# Exploring side-chain replacements in a RecX minibinder

The target is the regulatory protein RecX from Xanthomonadaceae.

Target sequence: MKKTTLSKREVSAAIGADGPPIIAAEHDDTGAEDAPVSSRRQRREVTPAQRALALLVRREHSRPELQRKLVVRGISDEDAAAAVETMAGAGWQDDRRFAAGLARARAMNGYGPVRIEAELATHGLPADVVTAAFHALEEDGESDWPARALDLLERRFDAGQLAADPAARRKAGDYLLRRGFGAEVLRTAIRQFCGR

Starting minibinder: MEKEEKEKAKKIFEEIEKKMNELGEIAKALLNLKRSENLSKEQRKILKDLAIKILRQMFEIDDIYDFLQDKFGIEVPPDNYWEILIIIIRSQ

Predicted structure:
Amino acid sequence: MKKTTLSKREVSAAIGADGPPIIAAEHDDTGAEDAPVSSRRQRREVTPAQRALALLVRREHSRPELQRKLVVRGISDEDAAAAVETMAGAGWQDDRRFAAGLARARAMNGYGPVRIEAELATHGLPADVVTAAFHALEEDGESDWPARALDLLERRFDAGQLAADPAARRKAGDYLLRRGFGAEVLRTAIRQFCGR
Amino acid sequence: MEKEEKEKAKKIFEEIEKKMNELGEIAKALLNLKRSENLSKEQRKILKDLAIKILRQMFEIDDIYDFLQDKFGIEVPPDNYWEILIIIIRSQ
Repeated sequence: MKKTTLSKREVSAAIGADGPPIIAAEHDDTGAEDAPVSSRRQRREVTPAQRALALLVRREHSRPELQRKLVVRGISDEDAAAAVETMAGAGWQDDRRFAAGLARARAMNGYGPVRIEAELATHGLPADVVTAAFHALEEDGESDWPARALDLLERRFDAGQLAADPAARRKAGDYLLRRGFGAEVLRTAIRQFCGR
Repeated sequence: MEKEEKEKAKKIFEEIEKKMNELGEIAKALLNLKRSENLSKEQRKILKDLAIKILRQMFEIDDIYDFLQDKFGIEVPPDNYWEILIIIIRSQ
């Protein structure tokens, strides 16, 4: 039986988080006044880098997103930026992996490329990173946007109704447009749905 | 009974649509400001950060739209506010 997550333990071993010595020194936030016993509140030395890594273990983050979350948690802008740079330099944070993962997640949830590009834009990702994310979808066979739009139509609309009623076709086009499919893709999908 | 739930959903939709339209008007105002002024580098960053925050709220509203449409068949018109905000976010 494999571990449920890719490896809380594997990641822990890579950063020395196994056992109390390394991570426990920073994880000793038990605050138990009772015991100088196992962990001390004074060893609240969870560094910004360790906090950043804890976030990344849960999922990929873009650089701006990771920095923002650290700042929200009370870390200075400078310390947050340095932690993000450390994570990126060590390969734990990677904008290309983040963008590819986001694009895939949205495509799987029935969102089109216009929506995906818009979401990636909120992360300030450069054009080559965005292009690489769509290329990764193509390599995985996940970028047939007319087929994805057609699947949405099949689940939500009646082909006979769309074929017969211009108002129904307009409603379907509005739905696909809101889902982030461009005009050419949605027209292709509706034509195929009605004509086939 | 289901008629009562659909009526409540329509009221929720009207509130969310009003919010989306308000965000859209703000997006248009930000674009006009960006185009009409010689903004400093700092001011451009502030505009970009605002545009990102608004776009994220629009994504949250879109998720609510999807739920309302799927559950109650409420027709949701399209908008192009995303494109306005993308222009602001991607430009220097």

Every structure and binding outcome here is a computed prediction, with no measured affinity behind it.

## 1. Y65M and P78A

With Y65M in the binder's second helix and P78A in the following loop, predicted affinity is essentially unchanged. Y65 only grazes target R178, and methionine finds no lasting partner. Alanine rests against target D174 much as proline does. Little is gained or lost, and the starting design remains the parent sequence.

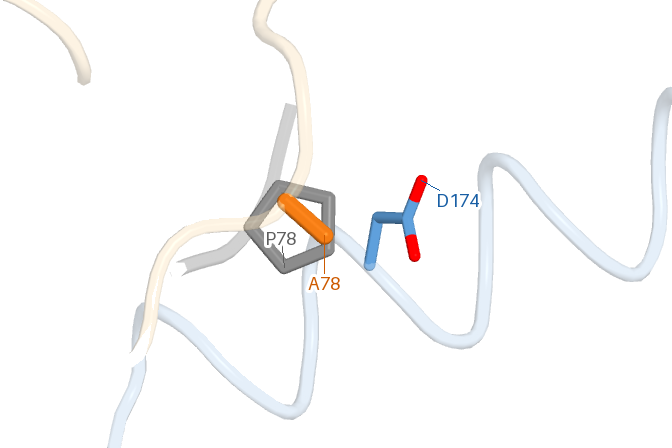
P78A beside target D174, with the old side chain in gray, the new one in orange and target residues in blue. Only one of the repeated predictions is pictured each time, with dashes for its possible hydrogen bonds; the description keeps to bonds found in a majority of the models.

## 2. P78L and R90Y

Pairing P78L in the loop with R90Y in helix 3 makes computed binding go up. Position 78 moves from target D174 to Y175, whose ring offers a reasonable surface for leucine. Position 90 gives up a salt bridge with target E117 for a faint contact with A121.

The binder also shifts: its D63 switches from target R115 to R106, and its P77 backbone forms a hydrogen bond with target R178, while binder D66 and Q69 lose their polar links to that arginine. The gain cannot be assigned to either replacement alone, and both enter the parent sequence.

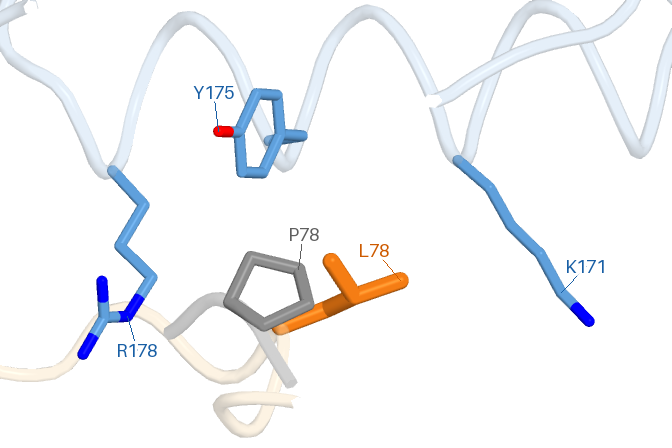
P78L with target K171, Y175 and R178.

## 3. K19S and L55P

The predicted effect of K19S in helix 1 and L55P in helix 2 is strongly negative. In the parent sequence, K19 lies against target I22 and I23, and L55 against target T122. The variant has no reliable placement, so its contacts cannot be read. Serine offers much less nonpolar surface than lysine, and proline interrupts a helix's backbone hydrogen bonds, so either could contribute. Both are dropped.

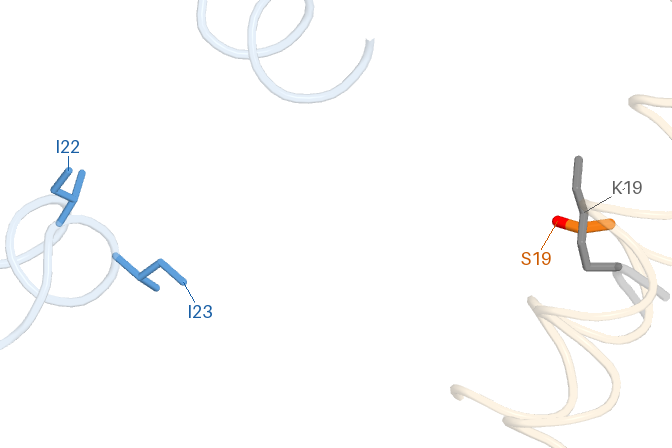
K19S with target I22 and I23.

## 4. R56P and E83I

Predicted affinity falls with R56P in helix 2 and E83I in helix 3. R56 sits near the like charge of target R68, but also hydrogen-bonds to the backbone of target T122. Proline removes both features and simply leans on T122. Isoleucine at 83 turns a marginal contact with target L177 into nonpolar packing.

The binder moves, losing the backbone hydrogen bonds from its P77 and D79 to target R178. Those losses and a proline inside the helix may outweigh the relief of charge repulsion. The parent sequence stays.

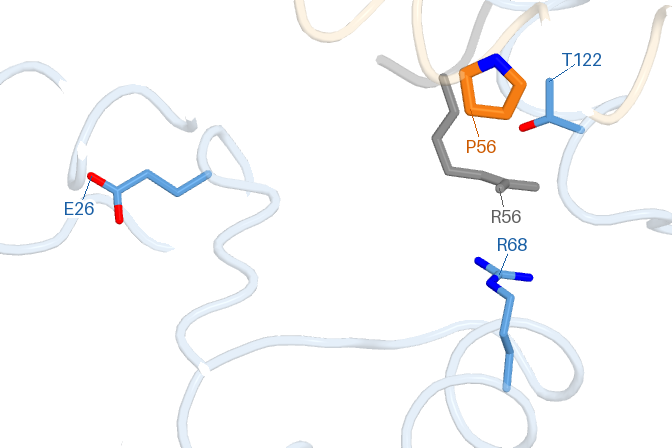
R56P with target E26, R68 and T122.

## 5. P77S

The single loop replacement P77S is computed to be favorable. Proline's backbone hydrogen bond to target R178 gives way to a hydrogen bond between serine and target D174, a natural pairing of hydroxyl and carboxylate.

As the binder resettles, its E75 forms a salt bridge with target K171, and its L55 and W82 both reach target A118. Some contacts, including those with target I15, I23 and R106, disappear. The benefit belongs to this replacement, though it may come as much from the new seating as from the hydrogen bond. S77 joins the parent sequence.

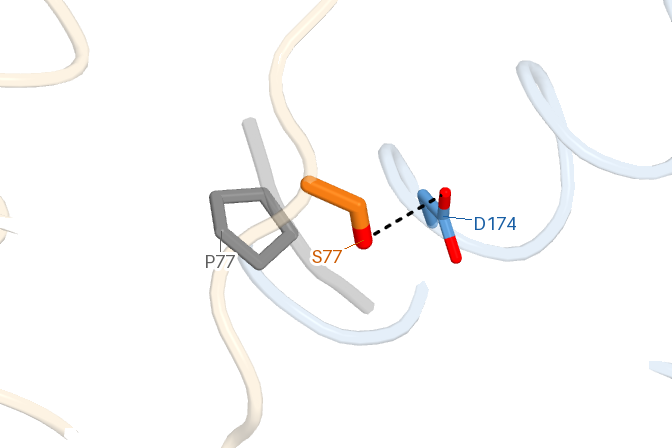
P77S with target D174.

## 6. E75A and Y90F

Combining E75A in the loop with Y90F in helix 3 sends computed binding sharply down. In the parent sequence, E75 pairs with target K171. Y90 now lies against target A121 and A127 and hydrogen-bonds to the backbone of L125.

Alanine removes the charge, and phenylalanine keeps the ring but lacks the hydroxyl. No dependable complex is predicted, which suggests that at least one of these polar groups matters without showing which. Neither replacement is kept.

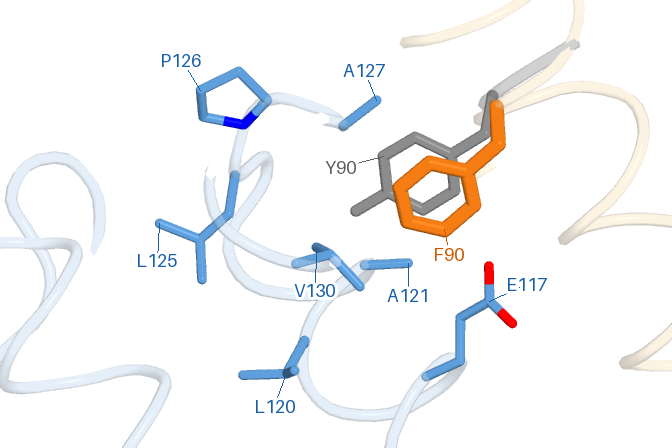
Y90F with target E117, L120, A121, L125, P126, A127 and V130.

## 7. D62N

With D62N alone, in helix 2, predicted affinity falls. Aspartate forms salt bridges with target R115 and R178, whereas asparagine, similar in size but neutral, only brushes R178. The binder shifts, gaining a salt bridge from its D70 to target R156 and losing the contact between its Y90 and target A127. Negative charge appears to be what suits this spot between arginines, and D62 stays.

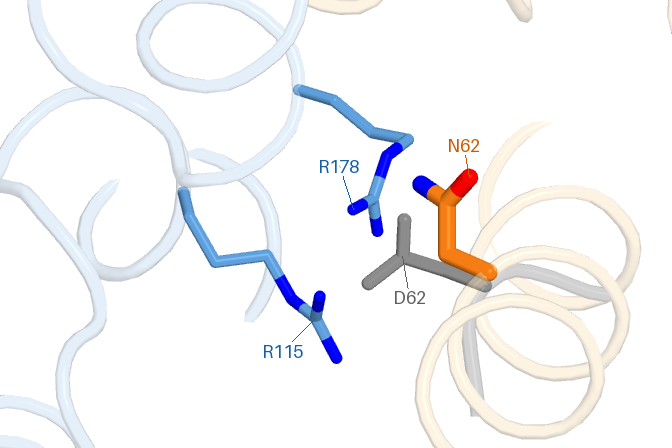
D62N with target R115 and R178.

## 8. F59M and L78G

F59M in helix 2 and L78G in the loop together have a positive predicted effect. Methionine keeps phenylalanine's contacts with target R115, A118 and E119, though not T122. L78 has no stable partner in the current parent sequence, while glycine makes a backbone hydrogen bond to target D174. Binder V76 also settles against target R178.

Glycine's flexibility may let the loop approach more closely, but methionine's share cannot be separated out. Both are carried forward.

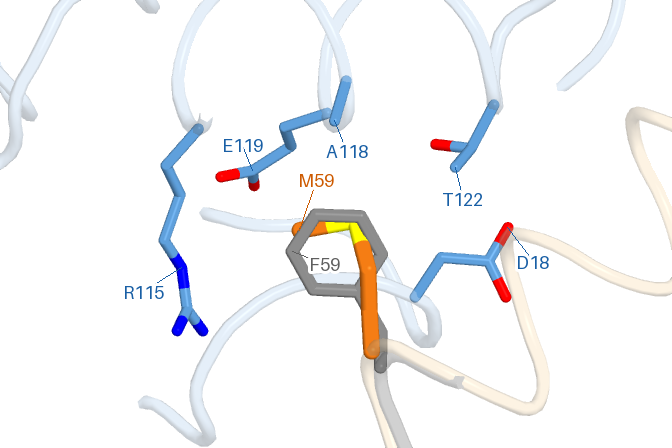
F59M with target D18, R115, A118, E119 and T122.

## 9. D62N and F67Y

Computed binding goes down when D62N is combined with F67Y, both in helix 2. Position 62 again trades its salt bridges with target R115 and R178 for glancing contacts, and neither ring at 67 engages the target consistently. The binder shifts, separating its G78 from target D174 and its W82 from target R178. Given design 7, the missing charge is the likelier cause. The parent sequence is retained.

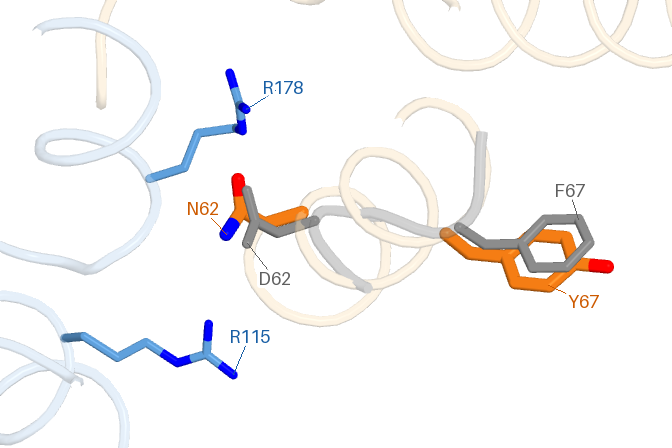
D62N and F67Y with target R115 and R178.

## 10. V76P

The loop replacement V76P is computed to be unfavorable. Proline lies against target R178 just as valine does, but the binder moves and its G78 loses the backbone hydrogen bond to target D174. A new contact between binder N80 and target L177 does not appear to compensate. Proline may restrict the shape of the loop, and V76 stays.

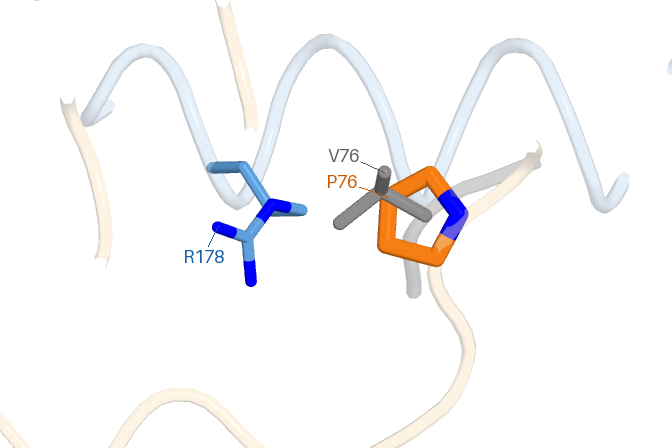
V76P with target R178.

## 11. I54V and W82M

Predicted affinity holds about level with I54V in helix 2 and W82M in helix 3. Position 54 has no persistent target contact in either form. Tryptophan spans target V114, R115, A118 and R178, while the slimmer methionine keeps only R115 and A118. Binder E83 picks up V114, and binder D66 gains a salt bridge with target R179, perhaps making up the difference. The parent sequence is unchanged.

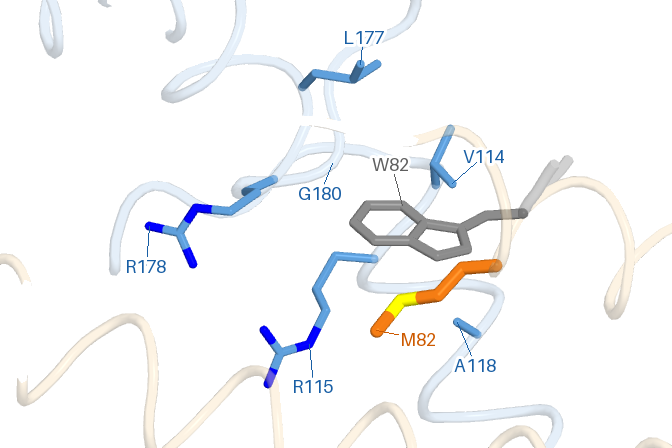
W82M with target V114, R115, A118, L177, R178 and G180.

## 12. D62S, E75A and Y90I

Making D62S in helix 2, E75A in the loop and Y90I in helix 3 causes a large fall in predicted affinity. Serine hydrogen-bonds to the backbone of target R178 but cannot form aspartate's salt bridges. Alanine loses target K171. Isoleucine gives up tyrosine's hold on target A121, A127 and the L125 backbone, and merely grazes E117.

Binder W82 also loses target A118 and R178. With so much removed at once, no single replacement can be blamed, and none is kept.

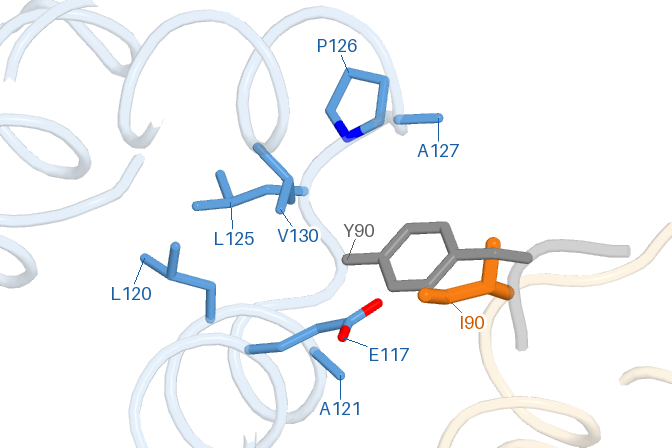
Y90I with target E117, L120, A121, L125, P126, A127 and V130.

## 13. G78L and Y90I

G78L in the loop plus Y90I in helix 3 is computed to be highly unfavorable. The parent sequence uses G78 to hydrogen-bond with target D174, and Y90 to reach target A121, A127 and L125. The variant cannot be positioned with any certainty.

Earlier parent sequences tolerate leucine at 78, so suspicion falls mainly on the loss of tyrosine, a feature shared with designs 6 and 12. That remains an inference, and both replacements are discarded.

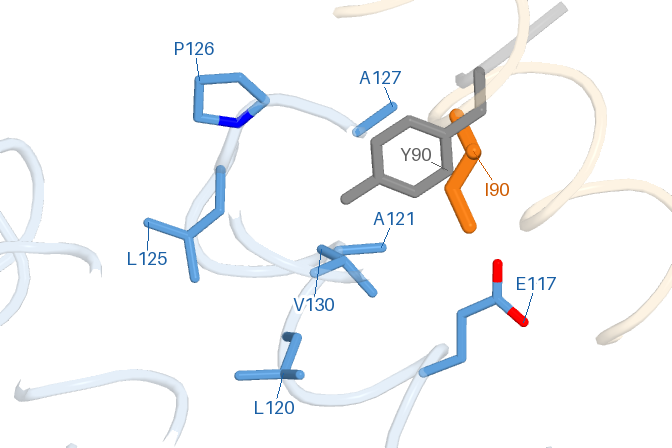
Y90I with target E117, L120, A121, L125, P126, A127 and V130.

## 14. Q57E, F67Y and F72Y

With Q57E, F67Y and F72Y, all in helix 2, predicted affinity rises. None of the old residues has a regular target partner, and E57 still has none. Y67, however, rests against target L6, and Y72 hydrogen-bonds to the backbone of target T4. Binder D62 gains a backbone hydrogen bond with target R178, while binder Q69 loses its hydrogen bond there.

Tyrosine offers both a ring and a hydroxyl, which plausibly suits the target's N-terminal loop. Yet Y67 makes no such contact in design 9, so its role seems to depend on context. All three enter the parent sequence together.

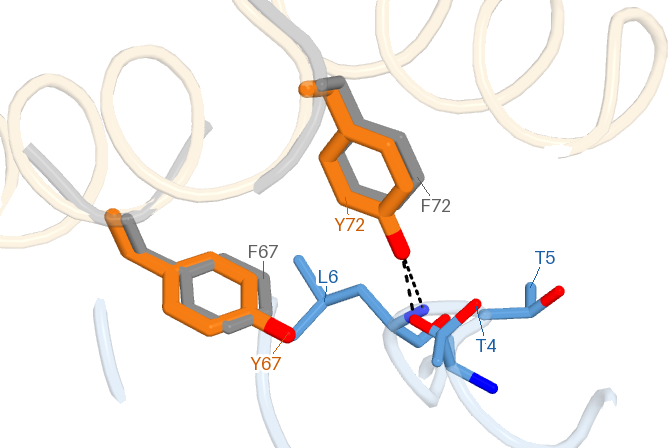
F67Y and F72Y with target T4, T5 and L6.

## 15. V76P

On the updated parent sequence, V76P has a strongly negative predicted effect. Either loop residue touches target R178. Elsewhere, binder D62 loses its backbone hydrogen bond to R178, and the salt bridge with target R115 passes from binder D66 to D62. These exchanges do not readily explain so large a drop, although its direction agrees with design 10. Valine stays.

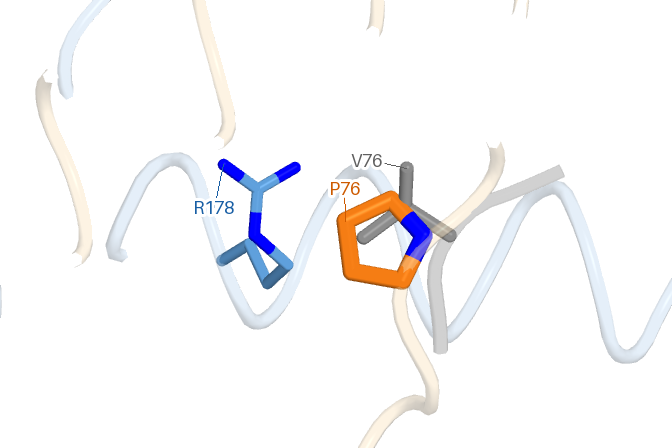
V76P with target R178.

## 16. I16E and R44K

Computed binding goes down with I16E in helix 1 and R44K in helix 2. Neither position contacts the target consistently before or after, and binder Y67 even gains a contact with target V11. The interface therefore offers no explanation. Putting a charge in place of isoleucine might disturb the binder's own packing, but that is speculation. Neither replacement is adopted.

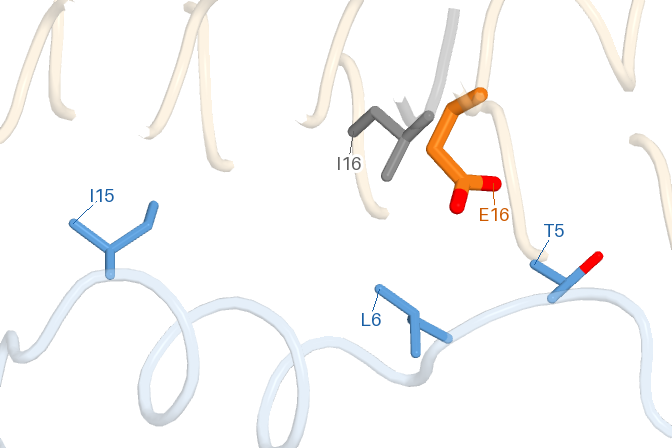
I16E with target T5, L6 and I15.

## What the predictions favor against RecX

Design 14 is the best overall, with much stronger predicted binding than the start and a confidently modelled interface. It carries Q57E, F59M, F67Y, F72Y, P77S, P78G and R90Y.

Final minibinder: MEKEEKEKAKKIFEEIEKKMNELGEIAKALLNLKRSENLSKEQRKILKDLAIKILREMMEIDDIYDYLQDKYGIEVSGDNYWEILIIIIYSQ

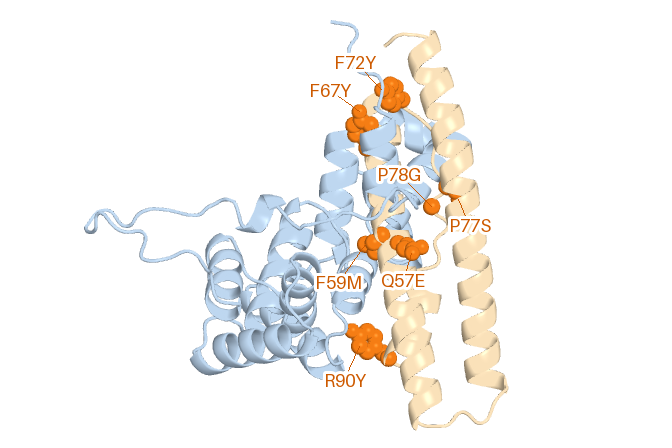
The whole final complex, with the target in pale blue, the binder in pale orange and side chains that differ from the start as orange spheres.

The predictions favor acidic side chains facing the target's basic patch. Binder D62, D63 and D66 meet target R115 and R178, while binder D70 pairs with target R156 and binder E75 with target K171. The evidence is clearest at 62, where removing the charge alone lowers predicted affinity.

Beside that patch, the target surface from V114 to T122 takes nonpolar side chains: binder I52, L55, M59, W82 and I86, with methionine apparently tolerated at 82. Tyrosine is favored at the edges, with binder Y90 reaching target A121, A127 and the L125 backbone, and binder Y67 and Y72 meeting target L6 and T4. These tyrosines are only ever tested alongside other replacements.

In the binder's loop, the predictions favor valine at 76 against target R178, followed by serine and glycine, which appear to help the backbone reach target D174. They argue against proline at 76 or 77 and against neutralizing D62. Less directly, they warn against putting proline into helix 2 or giving up E75 or Y90.